# Side-chain chemistry at an antibody interface with a bacterial divalent cation tolerance protein

How can an antibody grip a surface that mixes carboxylates, basic side chains and aromatic rings? Covering a ring is usually favorable, but covering a charge strips away water that a polar partner must replace. This site on a bacterial divalent cation tolerance protein presents all three, spread over helices, strands and loops.

Target sequence: MVAEHVIVTSTTDSEAAAGELAARVIEERLGACAQVVGPVTSVYRWEGEVRTDREWRVEVKTTAGRVAALAERIKQLHGYDLPEVIATPIEGGSAEYLAWVTTESGNGG

Starting antibody Fv: VH: QVQLVQSGAEVKKPGASVKVSCKAFGYNFLVFKMHWVRQAPGQGLEWVGWIFPLNGDTRYAQKFQGRVTMTRDTSISTAYMELSRLRSDDTAVYYCARRNGFRLSAYRDYWGQGTMVTVSS VL: DIQMTQSPSSVSASVGDRVTIACQASQSIFDDFNWYQQRPGKAPQLLIYKASNLESGVPSRFSGSGSGTDFTLTINSLQPEDFATYYCQQFKKNIVTFGGGTKLEIK

Predicted structure:
């Protein structure tokens, strides 16, 4: 746990659901920016069979300190029982942008 | 093949508690919420709550808050619902269900056979 | 909490009829919405998921439509085996609410 900034990633089964999730987590200051990327093709094993689905990814730029709250909120808002919620460290970036991420991901207390 | 097998019928007096079990087969019990739904005779379906077996997190319908406790035993893949301070209007069939809850093509819905709980003097 | 208002509470209809059942949410739930069929003495069975997707094995005479607050189940050309009670369900925000049910009876 050395990165101050992270991207938290989730996926949904529609672009509209991804947009709603993105808007809600930003409105609640759980992250600074949420990007909806898609469609993506998801290939996975489920109940003994390989399945293929079309999904939309939500990528939330936030701080390490917000990850637990953001992950819990994503689970609450998500339509899946087993949603993807993973954090990837941001190894670096422009100081000004990362400072903005910190500022906008702060809970008001 | 996914299967949910519930404990047998119960007869209770008002004021008592009941604990219904739901044993899961054929899937990873830990990573899917187990819901409880009841149905009084001749009435509609009423959601009681869910438990997430991996960590034991629960959510209860407001009507049951304070009277229901959901637990699980991960070693035997079994979920439990306990309802306390029983009243005659708690008489119902109680179902466990693993609801359809992953990616679209993985939507599956599995219900237990139901457990009749009768509350009478 | 999200309330689900289902109408009508019962329908009498003949084999071959077209039947429409409505369900209204008290706030937008987008498509976090299912239809269930329950035959007497049986556990409920998923019929339509995410508002409009037929569960495996469900005949094409069933269809679901709607998003947001207003949802409709339609049975085109009613069959004897469709004689059952139908429930809508919302599952937005990990809270589940069922509608009051619609009992479909053969006239």
């Amino acid at each position: 746990m050395v990165a101050e900034h992270v991207i938290v990633t989730s996926t949904t089964d529609s672009e509209a659901a991804a947009g709603e999730l993105a808007a809600r987590v930003i409105e609640e200051r759980l992250g600074a920016c949420a990007q909806v990327v898609g469609p993506v093709t998801s290939v996975y094993r489920w109940e003994g069979e390989v399945r293929t689905d079309r999904e939309w990814r939500v990528e939330v730029k936030t701080t390490a300190g917000r990850v637990a709250a953001l992950a819990e909120r994503i689970k609450q808002l998500h339509g899946y029982d087993l949603p993807e919620v993973i954090a990837t460290p941001i190894e670096g970036g422009s100081a000004e942008y990362l400072a903005w991420v910190t500022t906008e991901s702060g809970n008001g207390g | 093949q996914v299967q949910l097998v519930q404990s047998g019928a119960e007869v209770k007096k008002p004021g008592a508690s009941v604990k219904v079990s739901c044993k899961a087969f054929g899937y990873n019990f830990l990573v899917f919420k187990m819901h409880w739904v009841r149905q009084a005779p001749g009435q509609g379906l009423e959601w009681v709550g869910w438990i997430f077996p991996l960590n034991g997190d629960t959510r209860y319908a407001q009507k049951f808050q304070g009277r229901v406790t959901m637990t699980r035993d991960t070693s035997i893949s079994t979920a439990y619902m306990e309802l306390s301070r029983l009243r005659s209007d708690d008489t119902a069939v109680y179902y466990c269900a693993r609801r359809n809850g992953f990616r679209l093509s993985a939507y599956r819905d599995y219900w237990g056979q139901g457990t009749m709980v009768t509350v009478s003097s | 909490d999200i309330q689900m208002t289902q109408s009508p509470s019962s329908v009498s209809a003949s084999v071959g009829d077209r039947v429409t059942i409505a369900c209204q949410a008290s706030q937008s739930i987008f498509d976090d919405f299912n239809w269930y069929q329950q035959r007497p003495g049986k556990a409920p069975q998923l019929l339509i998921y995410k508002a409009s997707n037929l569960e495996s094995g469900v005949p094409s005479r069933f269809s679901g439509s709607g998003s947001g607050t207003d949802f409709t189940l339609t049975i085109n050309s009613l069959q004897p085996e469709d004689f059952a009670t139908y429930y809508c369900q919302q599952f937005k925000k990990n809270i589940v609410t069922f509608g009051g049910g619609t009992k479909l009876e053969i006239k």

All structures and outcomes here come from computer prediction, and none has been tested at the bench. Numbering runs sequentially along each chain. Antibody residues carry the label VH or VL, and unlabelled three-letter residues belong to the target. Each design is made from and compared with the baseline, the best design so far.

## Design 1

VH R99N with VH L104K leaves the prediction essentially unchanged, so the baseline stays. VH Arg99 only grazes Gly79 and Asp81, and VH Leu104 grazes Asp13 and Asp53. Their replacements are similarly peripheral, and the lysine forms no salt bridge. Proximity to an acid does not guarantee pairing.

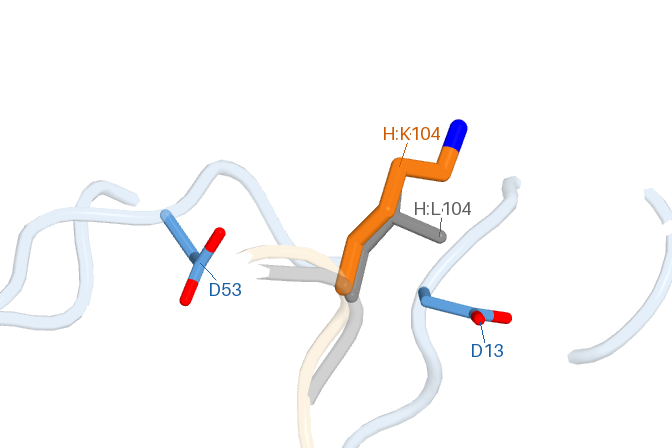
VH L104K beside Asp13 and Asp53, with the old side chain gray, the new one orange and target residues blue. Dashes in these pictures mark polar contacts in a single prediction; the text counts only contacts that most of the models share.

## Design 2

VH R99H with VL K92H is disfavored by the calculation and dropped. In the baseline, VL Lys92 forms a salt bridge with Glu20, while VH Arg99 makes little contact. Histidine is shorter and mostly neutral, so it may forfeit that bridge, but neither new side chain can be placed reliably.

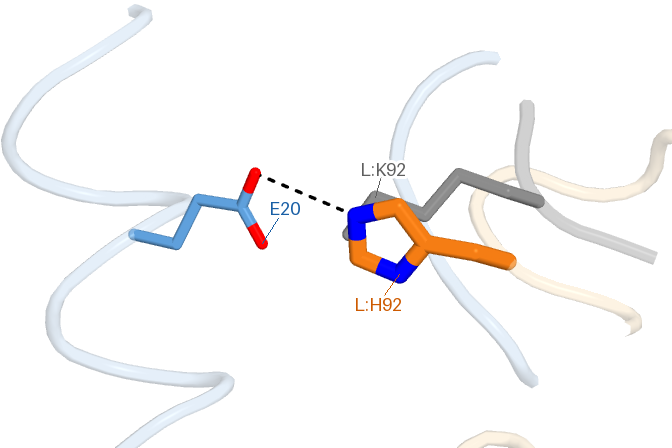
VL K92H with the target's Glu20.

## Design 3

The predicted effect of VH R103L with VH R108W is negative, and neither is kept. VH Arg103 lies against Ser42, Tyr44, Asp53 and Tyr80 and pairs with Glu55, whereas VH Arg108 sits near the like-charged Arg51. The new geometry is uncertain, but losing the Glu55 pairing plausibly outweighs any relief from repulsion.

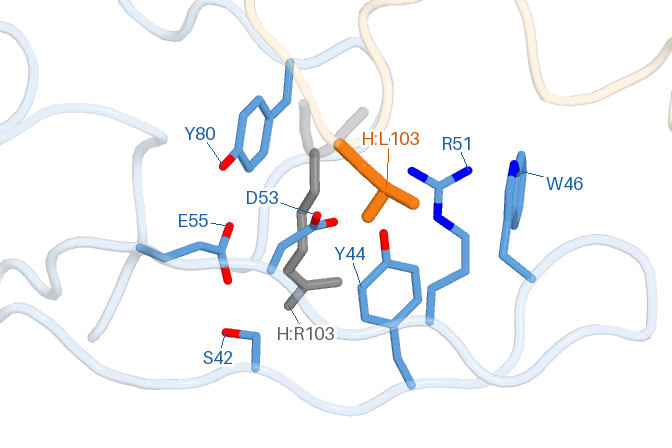
VH R103L among Ser42, Tyr44, Asp53, Glu55 and Tyr80.

## Design 4

VL K92Y with VL K93Y outperforms in silico and becomes the baseline. VL Tyr92 trades the Glu20 salt bridge for a hydrogen bond. VL Tyr93 replaces a positive charge near Arg24 with a ring that contacts Glu20, Arg24 and Leu77 and hydrogen-bonds to the first two. Turning repulsion into contact probably helps, though the substitutions are not tested separately.

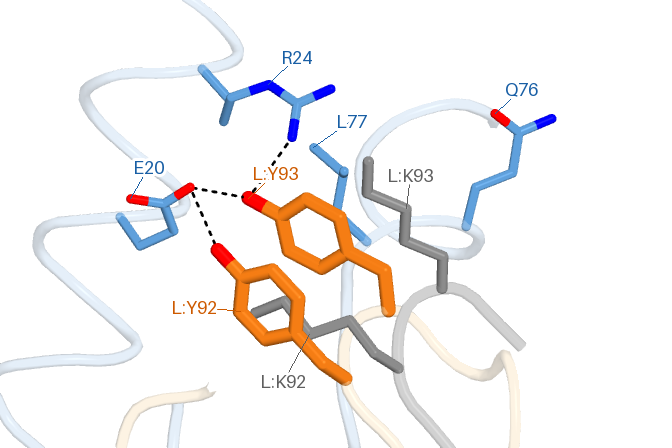
VL K92Y and VL K93Y with Glu20, Arg24, Gln76 and Leu77.

## Design 5

VH K33H with VH A106R is predicted to destabilize the complex severely, so the baseline holds. VH Lys33 forms a salt bridge and a backbone hydrogen bond with Asp81, and VH Ala106 rests on Trp46. Histidine may lose the charge pairing and arginine may crowd its site, but no dependable structure supports either explanation.

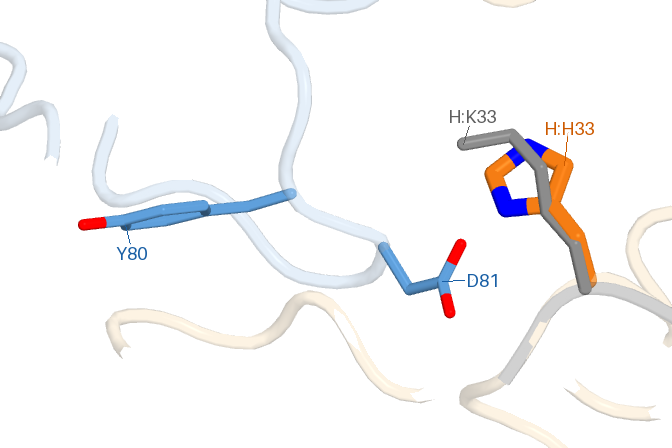
VH K33H beside Tyr80 and Asp81.

## Design 6

With VH V31F and VL F30L, the antibody is expected to be a stronger binder, and both carry forward. VH Phe31 keeps the valine's contact with Leu82, perhaps covering it more fully. VL Leu30 retains Ala16 but releases Glu20. Elsewhere, VH Phe32 gains contact with Glu47 and VH Phe52 with Asp81, so some benefit may be indirect.

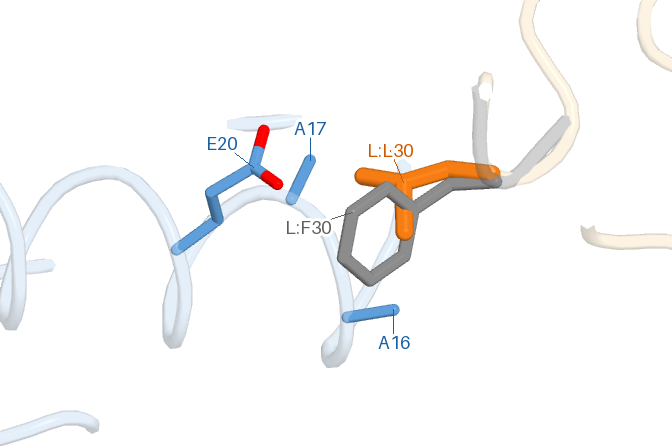
VL F30L near Ala16, Ala17 and Glu20.

## Design 7

Combining VH F32Y, G101S and L104P with VL Y93F underperforms in silico, and the set is discarded. VH Tyr32 adds hydrogen bonds to Trp46 and Glu47, and VH Pro104 settles against Asp13 and Asp53. However, VH Ser101 loses glycine's backbone hydrogen bond with Asp81, and VL Phe93, lacking a hydroxyl, loses those to Glu20 and Arg24. These losses may outweigh the gains.

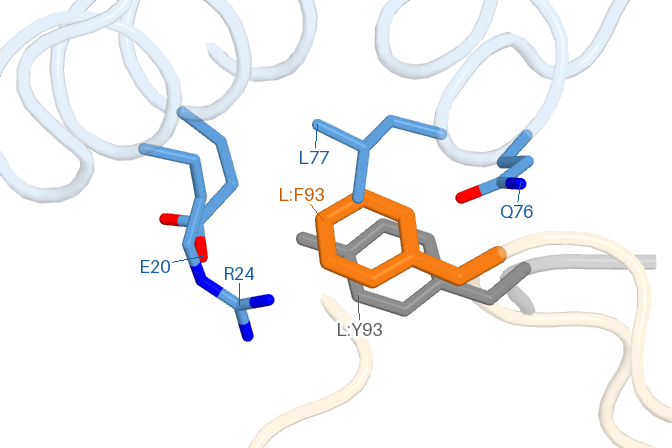
VL Y93F with Glu20, Arg24, Gln76 and Leu77.

## Design 8

The calculation disfavors VH L104R with VH S105D, leaving the baseline in place. VH Arg104 reaches the backbone of Asp13, a residue the leucine only brushes. VH Asp105, however, gives up serine's hydrogen bonds to Arg51 and Asp53 and puts a negative charge beside Asp53, which seems the likelier source of the penalty.

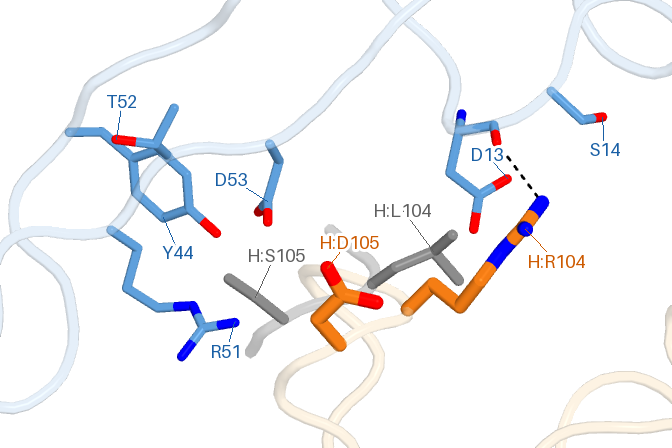
VH S105D and VH L104R near Asp13, Arg51 and Asp53.

## Design 9

VH R103V with VL Y93W has a strongly negative predicted effect and is set aside. VH Val103 still touches Tyr44, Asp53 and Glu55, but loses Ser42, Tyr80 and the salt bridge. VL Trp93 keeps only Leu77, without tyrosine's hydrogen bonds. Nonpolar contact alone appears to be a poor exchange for these polar interactions.

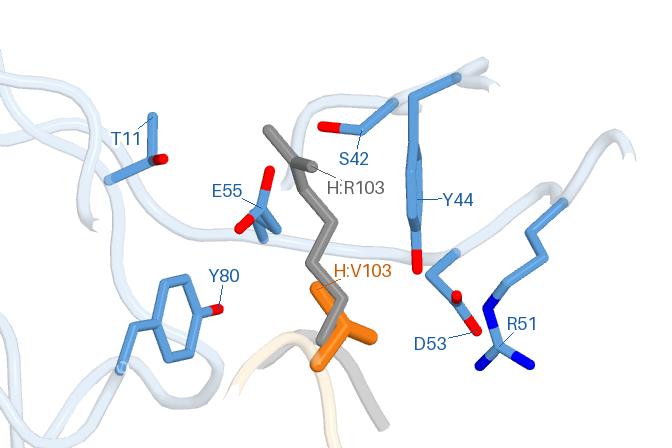
VH R103V among Ser42, Tyr44, Asp53, Glu55 and Tyr80.

## Design 10

VH F32Y with VH N100G is neutral in the calculation and is not adopted. VH Tyr32 again hydrogen-bonds to Trp46 and Glu47, while VH Gly100 loses a marginal contact with Trp46. Elsewhere, the VH Arg98 salt bridge to Glu47 and the VH Gly101 bond to Asp81 disappear, possibly cancelling the gain.

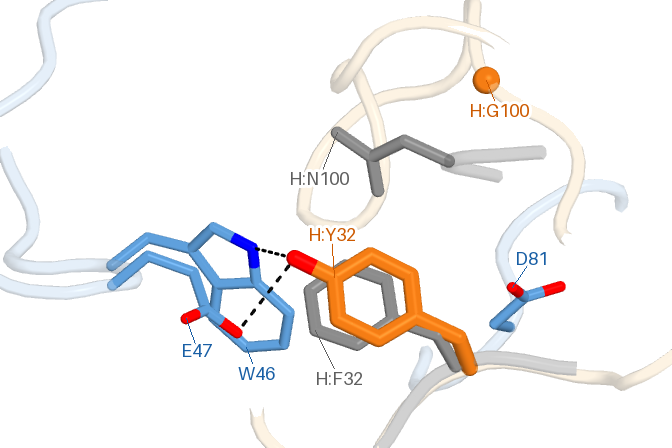
VH F32Y and VH N100G with Trp46, Glu47 and Asp81.

## Design 11

VH F32N, R99H, S105R and A106I together are expected to give a weaker binder and are not retained. VH Asn32 loses the ring's packing against Trp46 and Glu47, and VH His99 makes no lasting contact. VH Arg105 touches Asp13 but abandons serine's hydrogen bonds. VH Ile106 adds Trp46 to its Arg51 contact, apparently too little compensation.

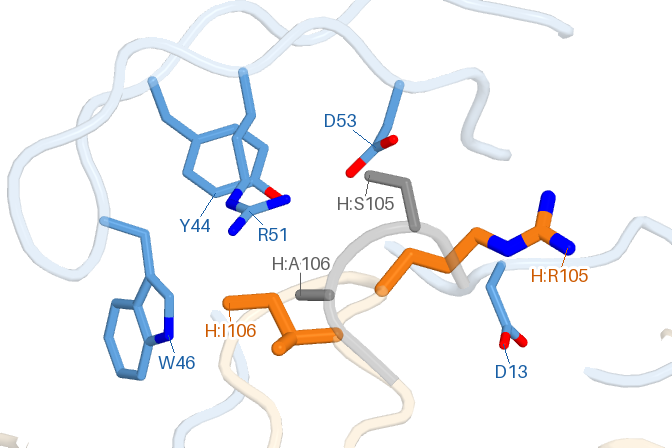
VH S105R and VH A106I near Asp13, Trp46, Arg51 and Asp53, with the old antibody overlaid on the new pose.

## Design 12

VH F102T with VH S105D is heavily disfavored by the calculation, and the baseline stands. VH Phe102 spans Tyr44, Trp46 and Tyr80, whereas threonine reaches only Tyr80. VH Asp105 again exchanges hydrogen bonds for a like charge near Asp53. Lost aromatic packing probably compounds the repulsion.

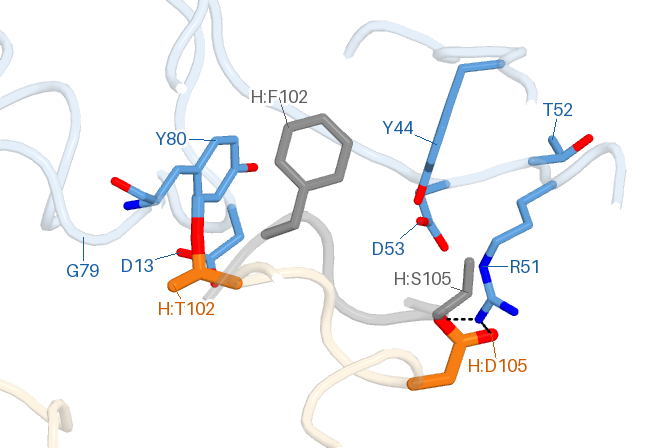
VH F102T and VH S105D with Tyr44, Arg51, Asp53 and Tyr80.

## Design 13

VH F32Y, L104R and Y107W with VL Y92K are predicted to stabilize the complex, and all four enter the baseline. VH Tyr32 adds hydrogen bonds to Trp46 and Glu47 while keeping its packing. VH Arg104 turns a glancing contact into a salt bridge with Asp13, and VL Lys92 restores the bridge to Glu20. VH Trp107, like the tyrosine before it, has no persistent target contact. Better polar matching is a reasonable explanation, but the credit belongs to the set.

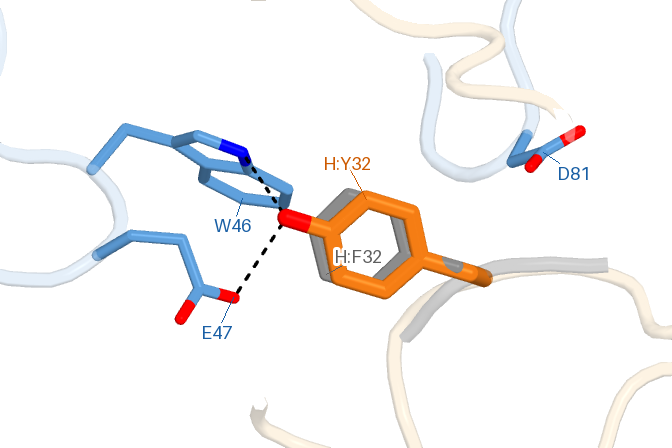
VH F32Y beside Trp46, Glu47 and Asp81.

## Design 14

The predicted effect of VH L54N, F102D and R104L with VL Y93R is negative, so none is kept. VH Asp102 bonds to the backbone of Asp81 and Leu82, but leaves Tyr44 and Trp46 and approaches the charge of Asp81. VH Leu104 loses the Asp13 bridge, and VL Arg93 swaps hydrogen bonds for a positive charge near Arg24. These changes likely matter more than the faint Leu82 contact lost by VH Asn54.

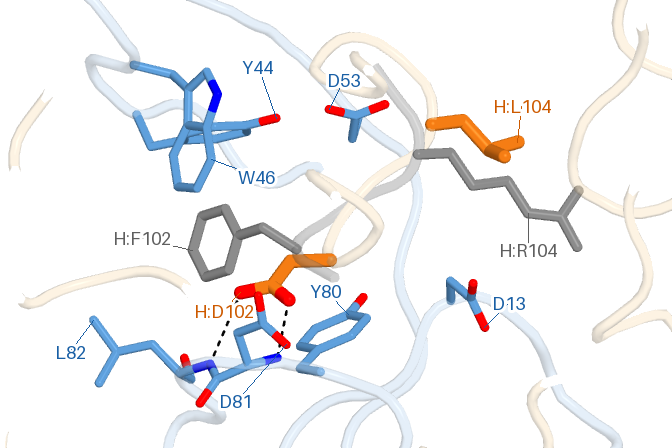
VH F102D and VH R104L with Asp13, Tyr44, Trp46, Asp81 and Leu82.

## Design 15

A design carrying VH F31Q, K33M and A106D with VL L30K underperforms by a wide margin in silico and is dropped. VH Met33 preserves packing and the backbone bond with Asp81, but not the salt bridge. VH Gln31 loses Leu82, VH Asp106 loses Arg51 and VL Lys30 loses Ala17. Any of these losses could contribute.

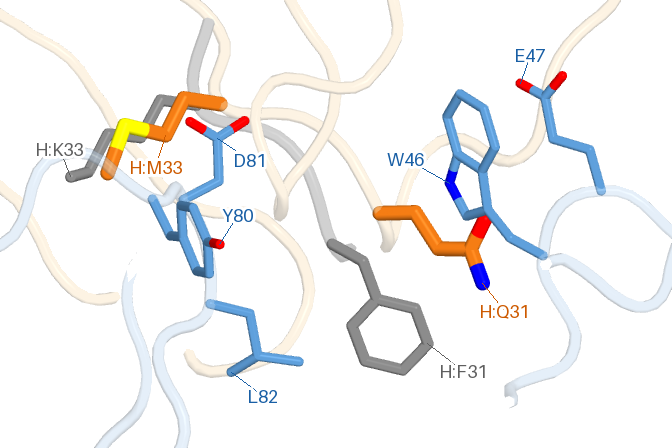
VH F31Q and VH K33M near Trp46, Asp81 and Leu82.

## Design 16

VH R104L, A106S and W107Y with VL V96I make no appreciable predicted difference, and the baseline remains. VH Leu104 touches Asp13 without a salt bridge, and VH Ser106 loosens the contact with Arg51. VH 107 and VL 96 engage the target neither before nor after. The Asp13 bridge from VH Arg104 therefore looks dispensable here.

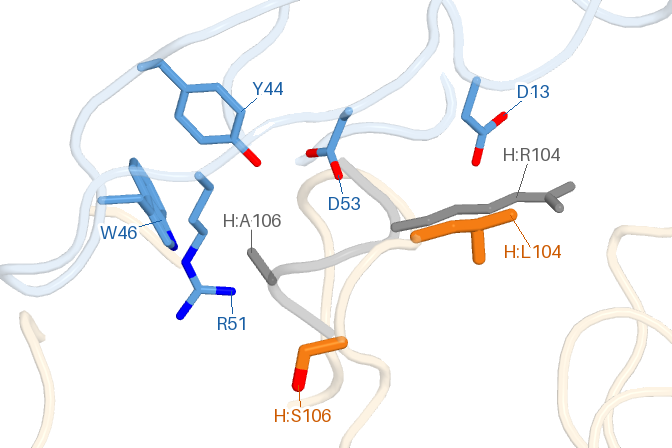
VH R104L and VH A106S with Asp13, Trp46, Arg51 and Asp53.

## Design 17

VH K33S with VL L30M is expected to yield a much weaker binder and is rejected. VL Met30 keeps Ala16 and Ala17 and adds Glu20. VH Ser33 hydrogen-bonds to Asp81 but lacks lysine's packing and salt bridge. Histidine, methionine and serine at VH 33 all accompany large predicted losses, suggesting that the charge matters, although none is tested alone.

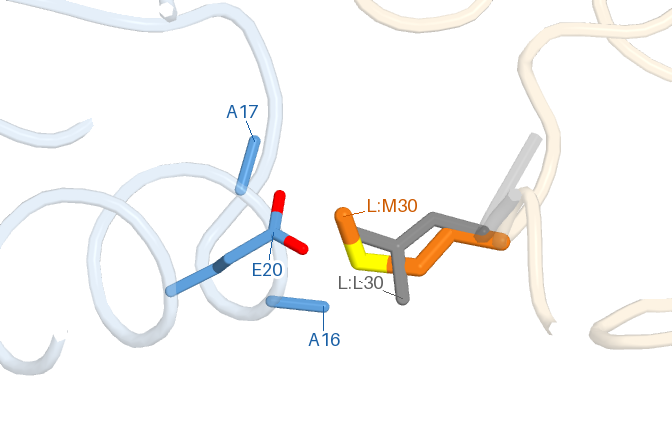
VL L30M beside Ala16, Ala17 and Glu20.

## Design 18

VH F52I, G101Q and R103S with VL L30K are predicted to destabilize the complex greatly and are not carried forward. In the baseline, VH Phe52 covers Asp81 and Leu82, VH Gly101 bonds to the Asp81 backbone, VH Arg103 pairs with Glu55, and VL Leu30 meets Ala16 and Ala17. The new model is too uncertain to show which interactions fail.

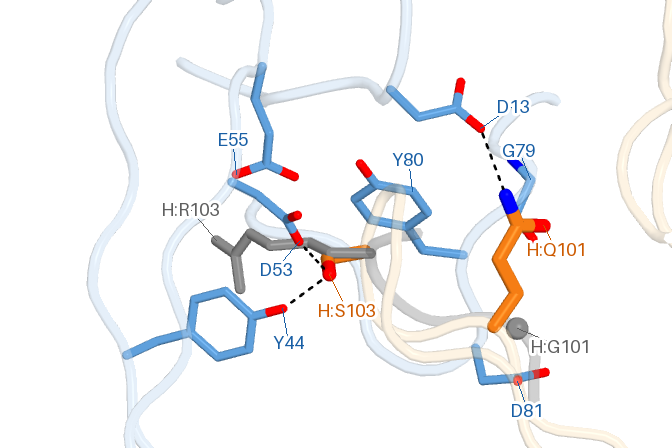
VH R103S and VH G101Q with Tyr44, Asp53, Glu55, Tyr80 and Asp81.

## What the target wants from a binder

Design 13 is the best overall, with a confidently modelled interface, and it far outperforms the start in silico. It differs from the start by VH V31F, F32Y, L104R and Y107W, and VL F30L and K93Y.

Final sequence: VH: QVQLVQSGAEVKKPGASVKVSCKAFGYNFLFYKMHWVRQAPGQGLEWVGWIFPLNGDTRYAQKFQGRVTMTRDTSISTAYMELSRLRSDDTAVYYCARRNGFRRSAWRDYWGQGTMVTVSS VL: DIQMTQSPSSVSASVGDRVTIACQASQSILDDFNWYQQRPGKAPQLLIYKASNLESGVPSRFSGSGSGTDFTLTINSLQPEDFATYYCQQFKYNIVTFGGGTKLEIK

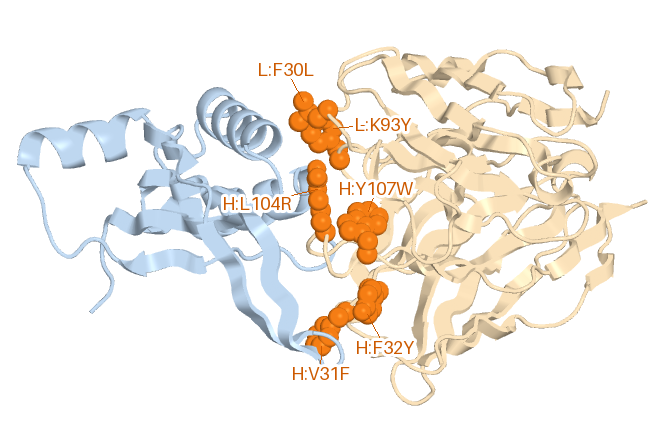
The whole final complex, with the target pale blue, the antibody pale orange and side chains that differ from the start as orange spheres.

Because substitutions come in groups, preferences at single positions are inferences. The predictions favor positive charges that reach particular acids, above all VH Lys33 at Asp81 and VH Arg103 at Glu55. VH Arg104 and VL Lys92 also pair with acids but seem more replaceable, by leucine and tyrosine respectively.

They also favor aromatic rings at VH 31, 32 and 102 over the patch formed by Tyr44, Trp46 and Leu82. On the helices, they prefer VL Leu30 against Ala16 and Ala17, and VL Tyr93, which combines packing with hydrogen bonds to Glu20 and Arg24. The small residues VH Gly101 and VH Ser105 supply hydrogen bonds that appear to seat CDR-H3.

The calculations argue against acids at VH 102 or 105, positive charges at VL 93, and substitutions that remove the charge from VH 33 or 103.